The target is the sulfurtransferase TusA from Pseudomonadota.

Target sequence: MTDSSQIMLNPALLSDDAFCQDWGLFRSGEHNNLNINAQIEHYVDGKGLACPMPLLKLKMALKKTALGHAVYVTATDPNSKRDIAAFCQHAGYTLVQHTSITPSENTTDTIFHSIITKNC

Starting nanobody, numbered sequentially rather than by an antibody scheme: QVQLQESGGGLVQAGGSLRLSCAASGSDFIAVLMGWYRQAPGKQRELLASITRSGRANYADSVKDRFTISRDNAKNTVYLQINSLKPEDTAVYYCNSLVRLSSVYLESYWGQGTQVTVSS

The predicted pose of the binder on its target:
């Protein structure tokens, strides 16, 4: 049995349908020892955008994000997953990533979920 | 603390229809997102459809012409109308909901599932 941590959210995000659908996919997946001890303050919908646009939007959101709060980013470009991970490693930000797959008739749409905590 | 109960499954001939229901119950909660998944023997569980509290629906490509999701917010109930059923639709159908338990906390809950069996 995995103890689920309560993840605090900026209430304004609950009215964003894209956030709700992406977050629902993230939360429906299997997460071992998910430890996000930070409020999700901003959401970046990077689905359908090519590298480097999701990373650039993440950087802009992080400028507005309070110390100790987090940004949630979704993307579909595998290069963006790698770019976000490299950025967080260099900057010293805590990163949690999860990959979800949405079925389609002829393709599988993969969504990369990233939660970045501005902890420095 | 929130319970989801599916109903409406059963045995049906190919070409037939079923309407699945899922009711969420508990105290002091809001179902922000409700959705339907299925899992056939030997396959991964797949998202079929989801619907936000505002009524925005999302569908997997494989079912978008045959399945319709709807919800009744007053009853905390989500429905899946499944038409033109094929033997490959045979699976256990699961309800999931992303649920708000307080002003800032969301949790994901699963139902126990209802079997749909489509005979040729």
């Amino acid at each position: 049995m995995t103890d689920s941590s309560q993840i605090m959210l900026n209430p304004a995000l609950l009215s964003d349908d894209a956030f709700c659908q992406d977050w629902g996919l993230f939360r429906s997946g299997e997460h071992n020892n998910l430890n996000i001890n930070a409020q999700i303050e901003h959401y970046v919908d990077g689905k359908g955008l090519a590298c480097p646009m999701p990373l650039l939007k993440l950087k802009m959101a992080l400028k507005k994000t309070a110390l100790g709060h987090a940004v949630y980013v979704t993307a579909t470009d595998p290069n963006s997953k790698r770019d976000i991970a490299a950025f967080c490693q260099h900057a010293g930000y805590t990163l949690v990533q999860h990959t979800s797959i949405t079925p389609s008739e002829n393709t599988t749409d993969t969504i990369f979920h990233s939660i970045i905590t501005k902890n420095c | 603390q929130v319970q989801l109960q599916e109903s409406g499954g059963g045995l049906v001939q190919a070409g037939g229809s079923l309407r699945l229901s899922c009711a969420a119950s508990g105290s002091d909660f809001i179902a922000v997102l409700m959705g339907w998944y299925r899992q056939a023997p030997g396959k991964q569980r797949e998202l079929l459809a989801s619907i936000t509290r505002s009524g925005r629906a999302n569908y997997a490509d494989s079912v978008k012409d045959r399945f319709t999701i709807s919800r009744d917010n007053a009853k905390n109930t989500v429905y899946l109308q499944i038409n033109s059923l094929k033997p490959e639709d045979t699976a256990v159908y699961y309800c999931n909901s992303l649920v708000r338990l307080s002003s800032v906390y969301l949790e994901s809950y699963w139902g126990q599932g209802t079997q749909v069996t489509v005979s040729s």

All structures and binding outcomes here are computed predictions, not measurements.

## Variant 1

Is the Leu98Ala, Ser108Phe variant a stronger binder than the starting design?

Prediction: No, it is weaker. In the starting CDR3, Leu98 rests against target Trp23 and Arg27, and Ser108 against Arg27. The variant cannot be placed reliably on the target. Alanine may leave a gap, or phenylalanine may crowd the helix. The starting design remains the current lead.

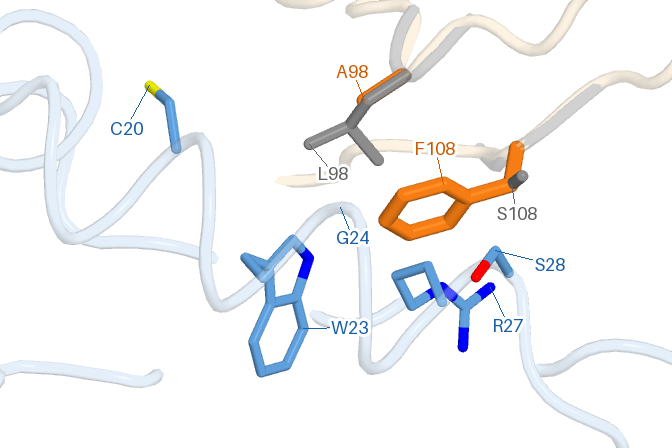
Leu98Ala and Ser108Phe overlaid on the earlier pose near target Trp23 and Arg27, with old side chains gray, new ones orange and target residues blue. Each close-up shows one of several predicted models, with close polar atoms joined by dashes; the discussion ignores those that don't recur across predictions.

## Variant 2

Would swapping the current lead for the Arg56Lys, Val104Asn variant improve binding?

Prediction: Yes, an improvement. In CDR2, Lys56 loses arginine's salt bridge to target Asp17 but keeps the packing there and a backbone hydrogen bond with Gln21. In CDR3, Asn104 retains the main-chain bond to target Leu9, while target Met8 loses its contact with this position and Ile7 its contact with binder Tyr105. These losses do not explain the gain. Both mutations carry forward.

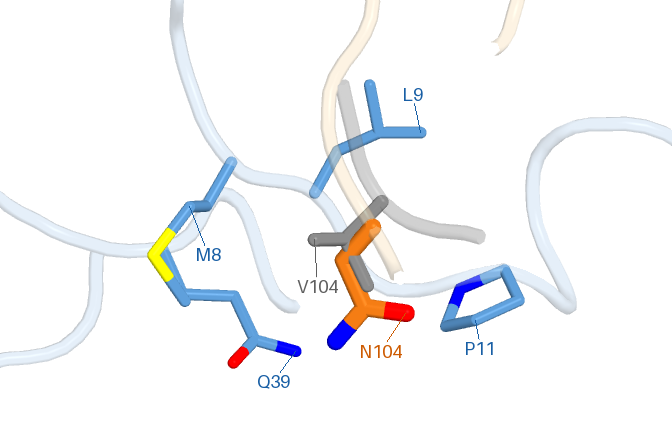
Val104Asn beside target Met8, Leu9 and Pro11.

## Variant 3

Do Leu33Met and Ser108Asp do anything to binding?

Prediction: Yes, they weaken it. Leu33 in CDR1 lies against target Gln21, and Ser108 against target Arg27. Aspartate could in principle pair with that arginine, yet no dependable binding arrangement emerges. Either the new charge or the more flexible methionine could be responsible.

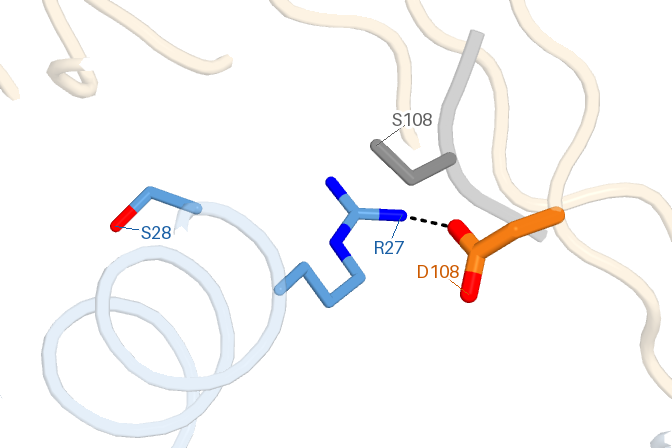
Ser108Asp near target Arg27 and Ser28.

## Variant 4

Which way do Leu33His, Thr52Arg and Leu98Ile shift affinity?

Prediction: Sharply downward. In the current lead, Thr52 in CDR2 hydrogen-bonds to target Asp17 and touches Gln21, while the two leucines cover Gln21, Trp23 and Arg27. The variant's placement is uncertain. Arginine complements Asp17 in charge but may be too long for threonine's spot, though all three mutations disturb helix contacts.

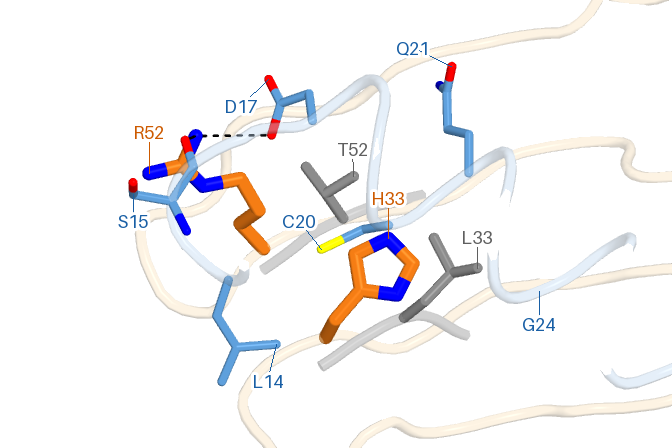
Thr52Arg and Leu33His near target Asp17, Cys20 and Gln21.

## Variant 5

Does the Asn58Leu, Tyr105Ile variant bind more strongly?

Prediction: Yes, it is stronger. The partners stay the same: target Gln21 for position 58 in CDR2, and target Gln6 and Met8 for position 105 in CDR3. Aliphatic side chains may fit the nonpolar parts of these residues better, with no polar group to strip of water. The pair joins the current lead.

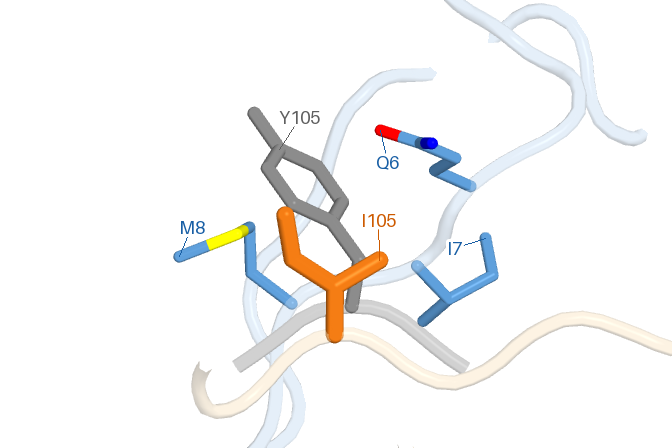
Tyr105Ile beside target Gln6, Ile7 and Met8.

## Variant 6

Would adopting Ser54Phe and Leu101Tyr improve the current lead?

Prediction: No, a setback. Ser54 in CDR2 hydrogen-bonds to target Asp17, whereas phenylalanine has no hydroxyl and only grazes Leu14, Ser15 and Asp17. In CDR3, Leu101 brushes target Gln6, but Tyr101 finds no lasting partner. The missing hydrogen bond is the likelier cost.

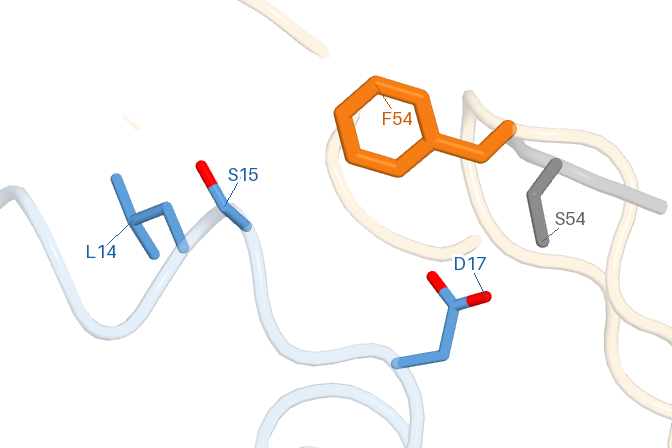
Ser54Phe near target Leu14, Ser15 and Asp17.

## Variant 7

Do Asn104Leu and Ser108Trp affect binding at all?

Prediction: Yes, they weaken it. Leu104 keeps the contact with target Pro11 and adds Met8, but loses the main-chain bond to Leu9. Where serine only skims target Arg27, Trp108 covers Gly24, Arg27 and Ser28 and bonds to the Arg27 backbone. Binder Leu33 and Trp110 lose their packing, though others gain contacts. The larger side chains may be unsettling the existing fit.

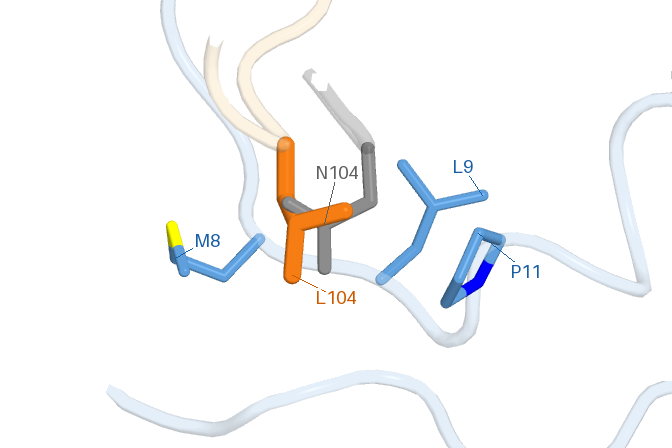
Asn104Leu beside target Met8, Leu9 and Pro11.

## Variant 8

In which direction do Thr52His, Ala57Ser and Ser108Tyr move affinity?

Prediction: Steeply downward. Ala57 in CDR2 and Ser108 make only glancing contact with target Gln21 and Arg27, respectively, while Thr52 is hydrogen-bonded to Asp17. The variant yields no trustworthy complex. A ring at either 52 or 108 may be too bulky.

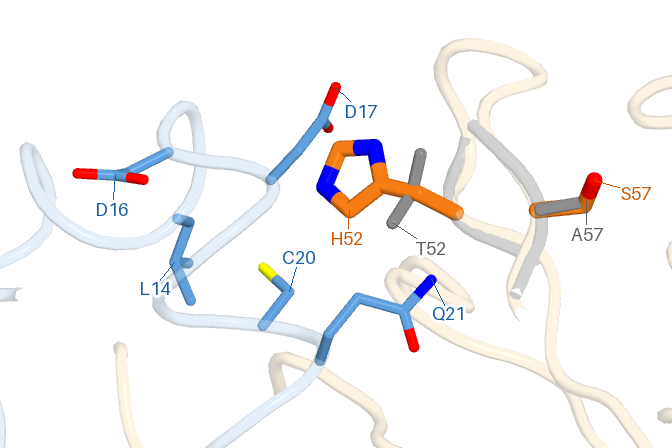
Thr52His and Ala57Ser overlaid on the earlier pose near target Asp17 and Gln21.

## Variant 9

Is the Leu33Val, Glu107Asp variant a tighter binder?

Prediction: No, it binds about as well. Position 33 moves from target Gln21 to Cys20, and position 107 in CDR3 trades a hydrogen bond with target Gln6 for a salt bridge with Arg27. Packing improves at target Trp23 and Gly24 but recedes at Gln21 and Ser28. The exchanges seem to cancel, and the current lead stays.

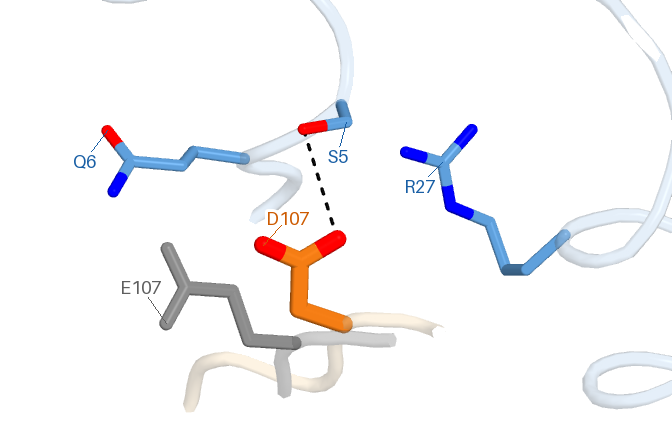
Glu107Asp near target Gln6 and Arg27.

## Variant 10

Would the Thr52Asn, Ile105Pro variant be an improvement on the current lead?

Prediction: No, a large setback. Thr52's contacts with target Asp17 and Gln21, and Ile105's with Gln6 and Met8, give way to an uncertain complex. Asparagine may misplace the hydrogen bond, or proline may distort CDR3 beside its main-chain pairing with target Leu9.

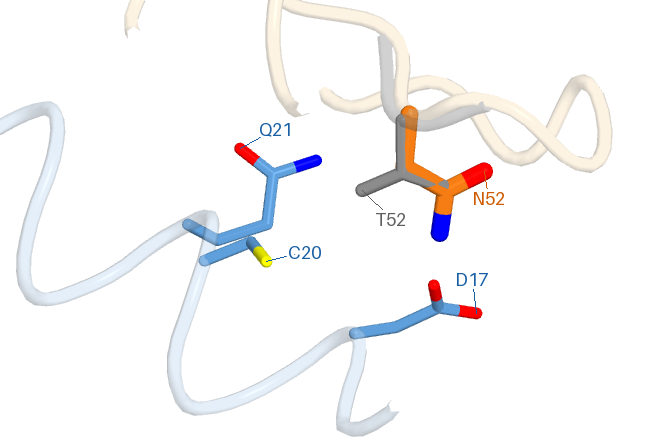
Thr52Asn overlaid on the earlier pose near target Asp17, Cys20 and Gln21.

## Variant 11

Do Gly55Arg and Ser103Gly change binding?

Prediction: Not really, they are neutral. Position 55 in CDR2 has no consistent partner before or after, and position 103 in CDR3 gains only a faint touch on target Met8. Both probably lie too far out to matter, and neither mutation is kept.

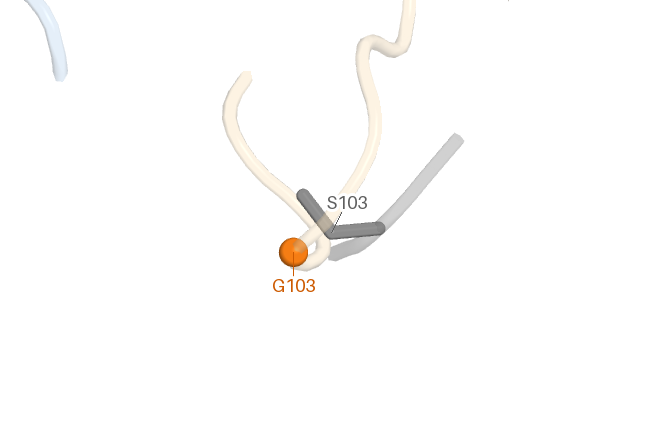
Ser103Gly, with no target residue close enough to draw.

## Variant 12

Where do Thr52Tyr, Ser54Asn and Leu98Arg take affinity?

Prediction: Far downward. The mutations replace both small hydroxyl residues bonded to target Asp17 and put a charge where leucine meets target Trp23. No reliable arrangement remains. Every variant altering Thr52 has fared much worse, suggesting a tight fit there, although none changes it alone.

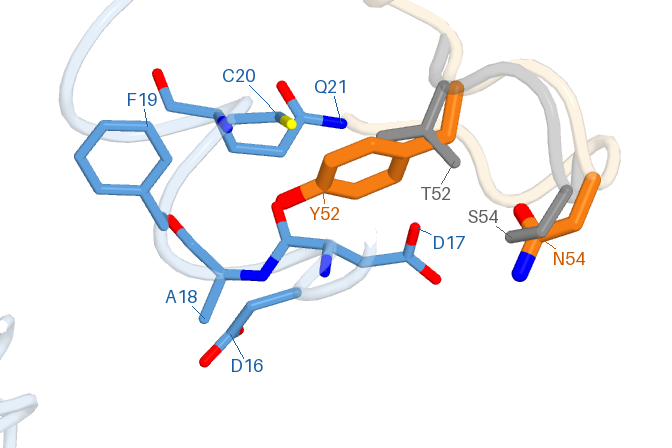
Thr52Tyr and Ser54Asn overlaid on the earlier pose near target Asp17 and Gln21.

## Variant 13

Is the Val32Pro, Arg100Leu, Glu107Leu variant a stronger binder?

Prediction: Yes, stronger. Position 32 in CDR1 shifts from target Cys20 to Leu14, which Leu100 in CDR3 contacts as arginine did. Leu107 stays against target Gln6 without glutamate's hydrogen bond. Binder Leu33 and Leu106 pick up target Cys20 and Trp23, while framework Tyr37 loses its bond to Ser28. A more hydrophobic surround for Leu14 plausibly helps. All three mutations carry forward.

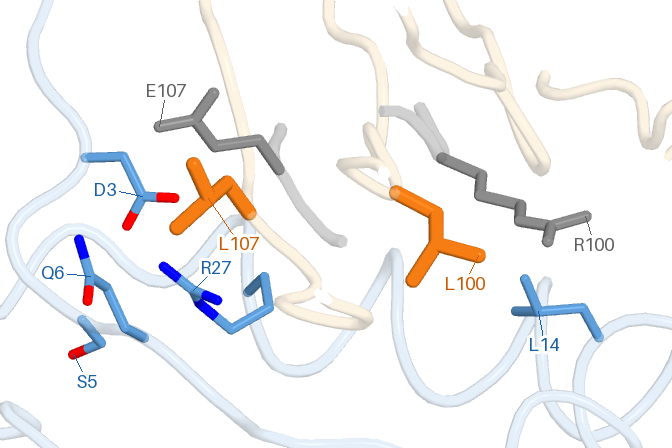
Glu107Leu and Arg100Leu near target Gln6 and Leu14.

## Variant 14

Would switching to the Leu58Lys, Ser108Asn variant help?

Prediction: No, it is a step back. Lys58 lies against target Gln21 as leucine does. Asn108 keeps serine's contact with target Arg27 and adds a bond to its backbone, and binder Tyr37 bonds to Ser28 again. However, binder Asn104 loses its main-chain bond to target Leu9, a loss also seen in variant 7 that may outweigh the gains.

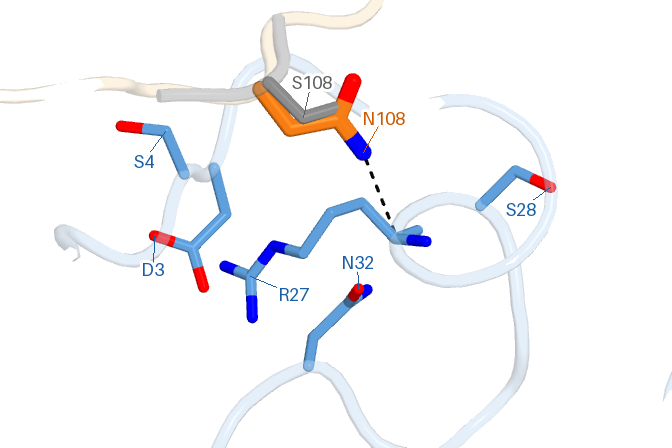
Ser108Asn near target Arg27 and Ser28.

## Variant 15

Do Leu33Pro and Asn104Thr have any effect on binding?

Prediction: Yes, they weaken it greatly. Pro33 keeps target Cys20 but exchanges Gln21 for Leu14. Thr104 loses the Leu9 bond and merely brushes target Pro11 and Gln39. The nanobody shifts, making new contacts through Tyr37 and Arg53, but Pro32 leaves target Leu14 and both Ser50 and Lys56 lose their bonds to Gln21. Releasing several anchors together probably explains the drop.

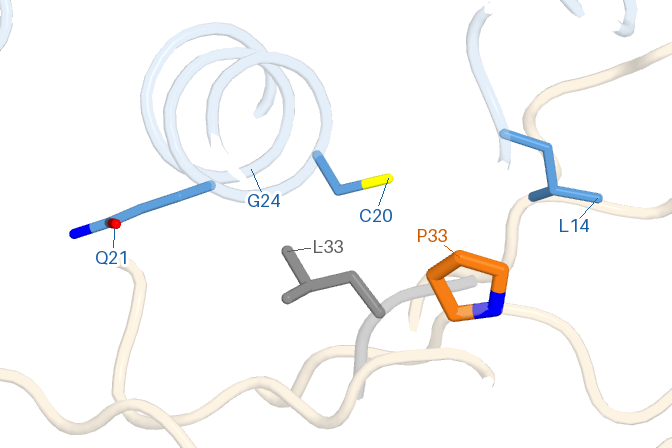
Leu33Pro near target Leu14, Cys20 and Gln21.

## Variant 16

Which way do Ala31Pro and Leu107Gln shift affinity?

Prediction: Upward. Leu107 only packs against target Gln6, whereas glutamine also reaches Ser4 and hydrogen-bonds to both Gln6 and the Ser4 backbone. Binder Tyr37 regains its bond to target Ser28 and Leu101 settles against Gln6, though Leu106 leaves Trp23. Glutamine's amide seems suited to this polar stretch. Position 31 has no steady partner either way, but proline could help by stiffening CDR1. Both mutations are kept.

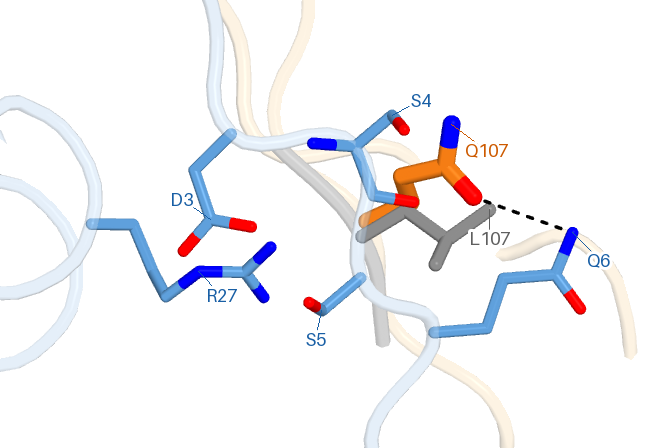
Leu107Gln beside target Ser4 and Gln6.

## What the target wants

Variant 16 is the best design overall, predicted to bind far better than the start and with a confidently modelled interface.

Final sequence: QVQLQESGGGLVQAGGSLRLSCAASGSDFIPPLMGWYRQAPGKQRELLASITRSGKALYADSVKDRFTISRDNAKNTVYLQINSLKPEDTAVYYCNSLVLLSSNILQSYWGQGTQVTVSS

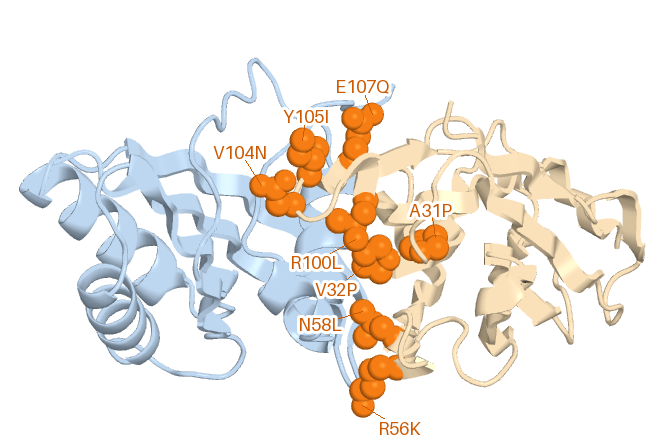
The final complex, with the target pale blue, the binder pale orange and side chains that differ from the start as orange spheres.

Mutations always come in groups here, so preferences at single positions are inferences. Along the target's helical face, the predictions favor small hydroxyl side chains at binder positions 52 and 54 for Asp17, with Ser50, Lys56 and Leu58 around Gln21. They favor nonpolar cover from Pro32 and Leu100 for target Leu14, Leu33 for Cys20 and Gln21, and Leu98 for Trp23, Gly24 and Arg27. Framework Tyr37, Leu47 and Trp110 complete this face at target Leu25 and Ser28.

Along the target's N-terminal stretch, the predictions favor main-chain pairing of binder Asn104 with Leu9 and Leu106 with Ile7, aliphatic Ile105 against Gln6, and an amide at 107 for Ser4 and Gln6.

They disfavor replacing Thr52, Ser54 or Leu98, enlarging Ser108, placing proline at 33 or 105, and breaking the main-chain bond to target Leu9, even in exchange for extra contacts elsewhere.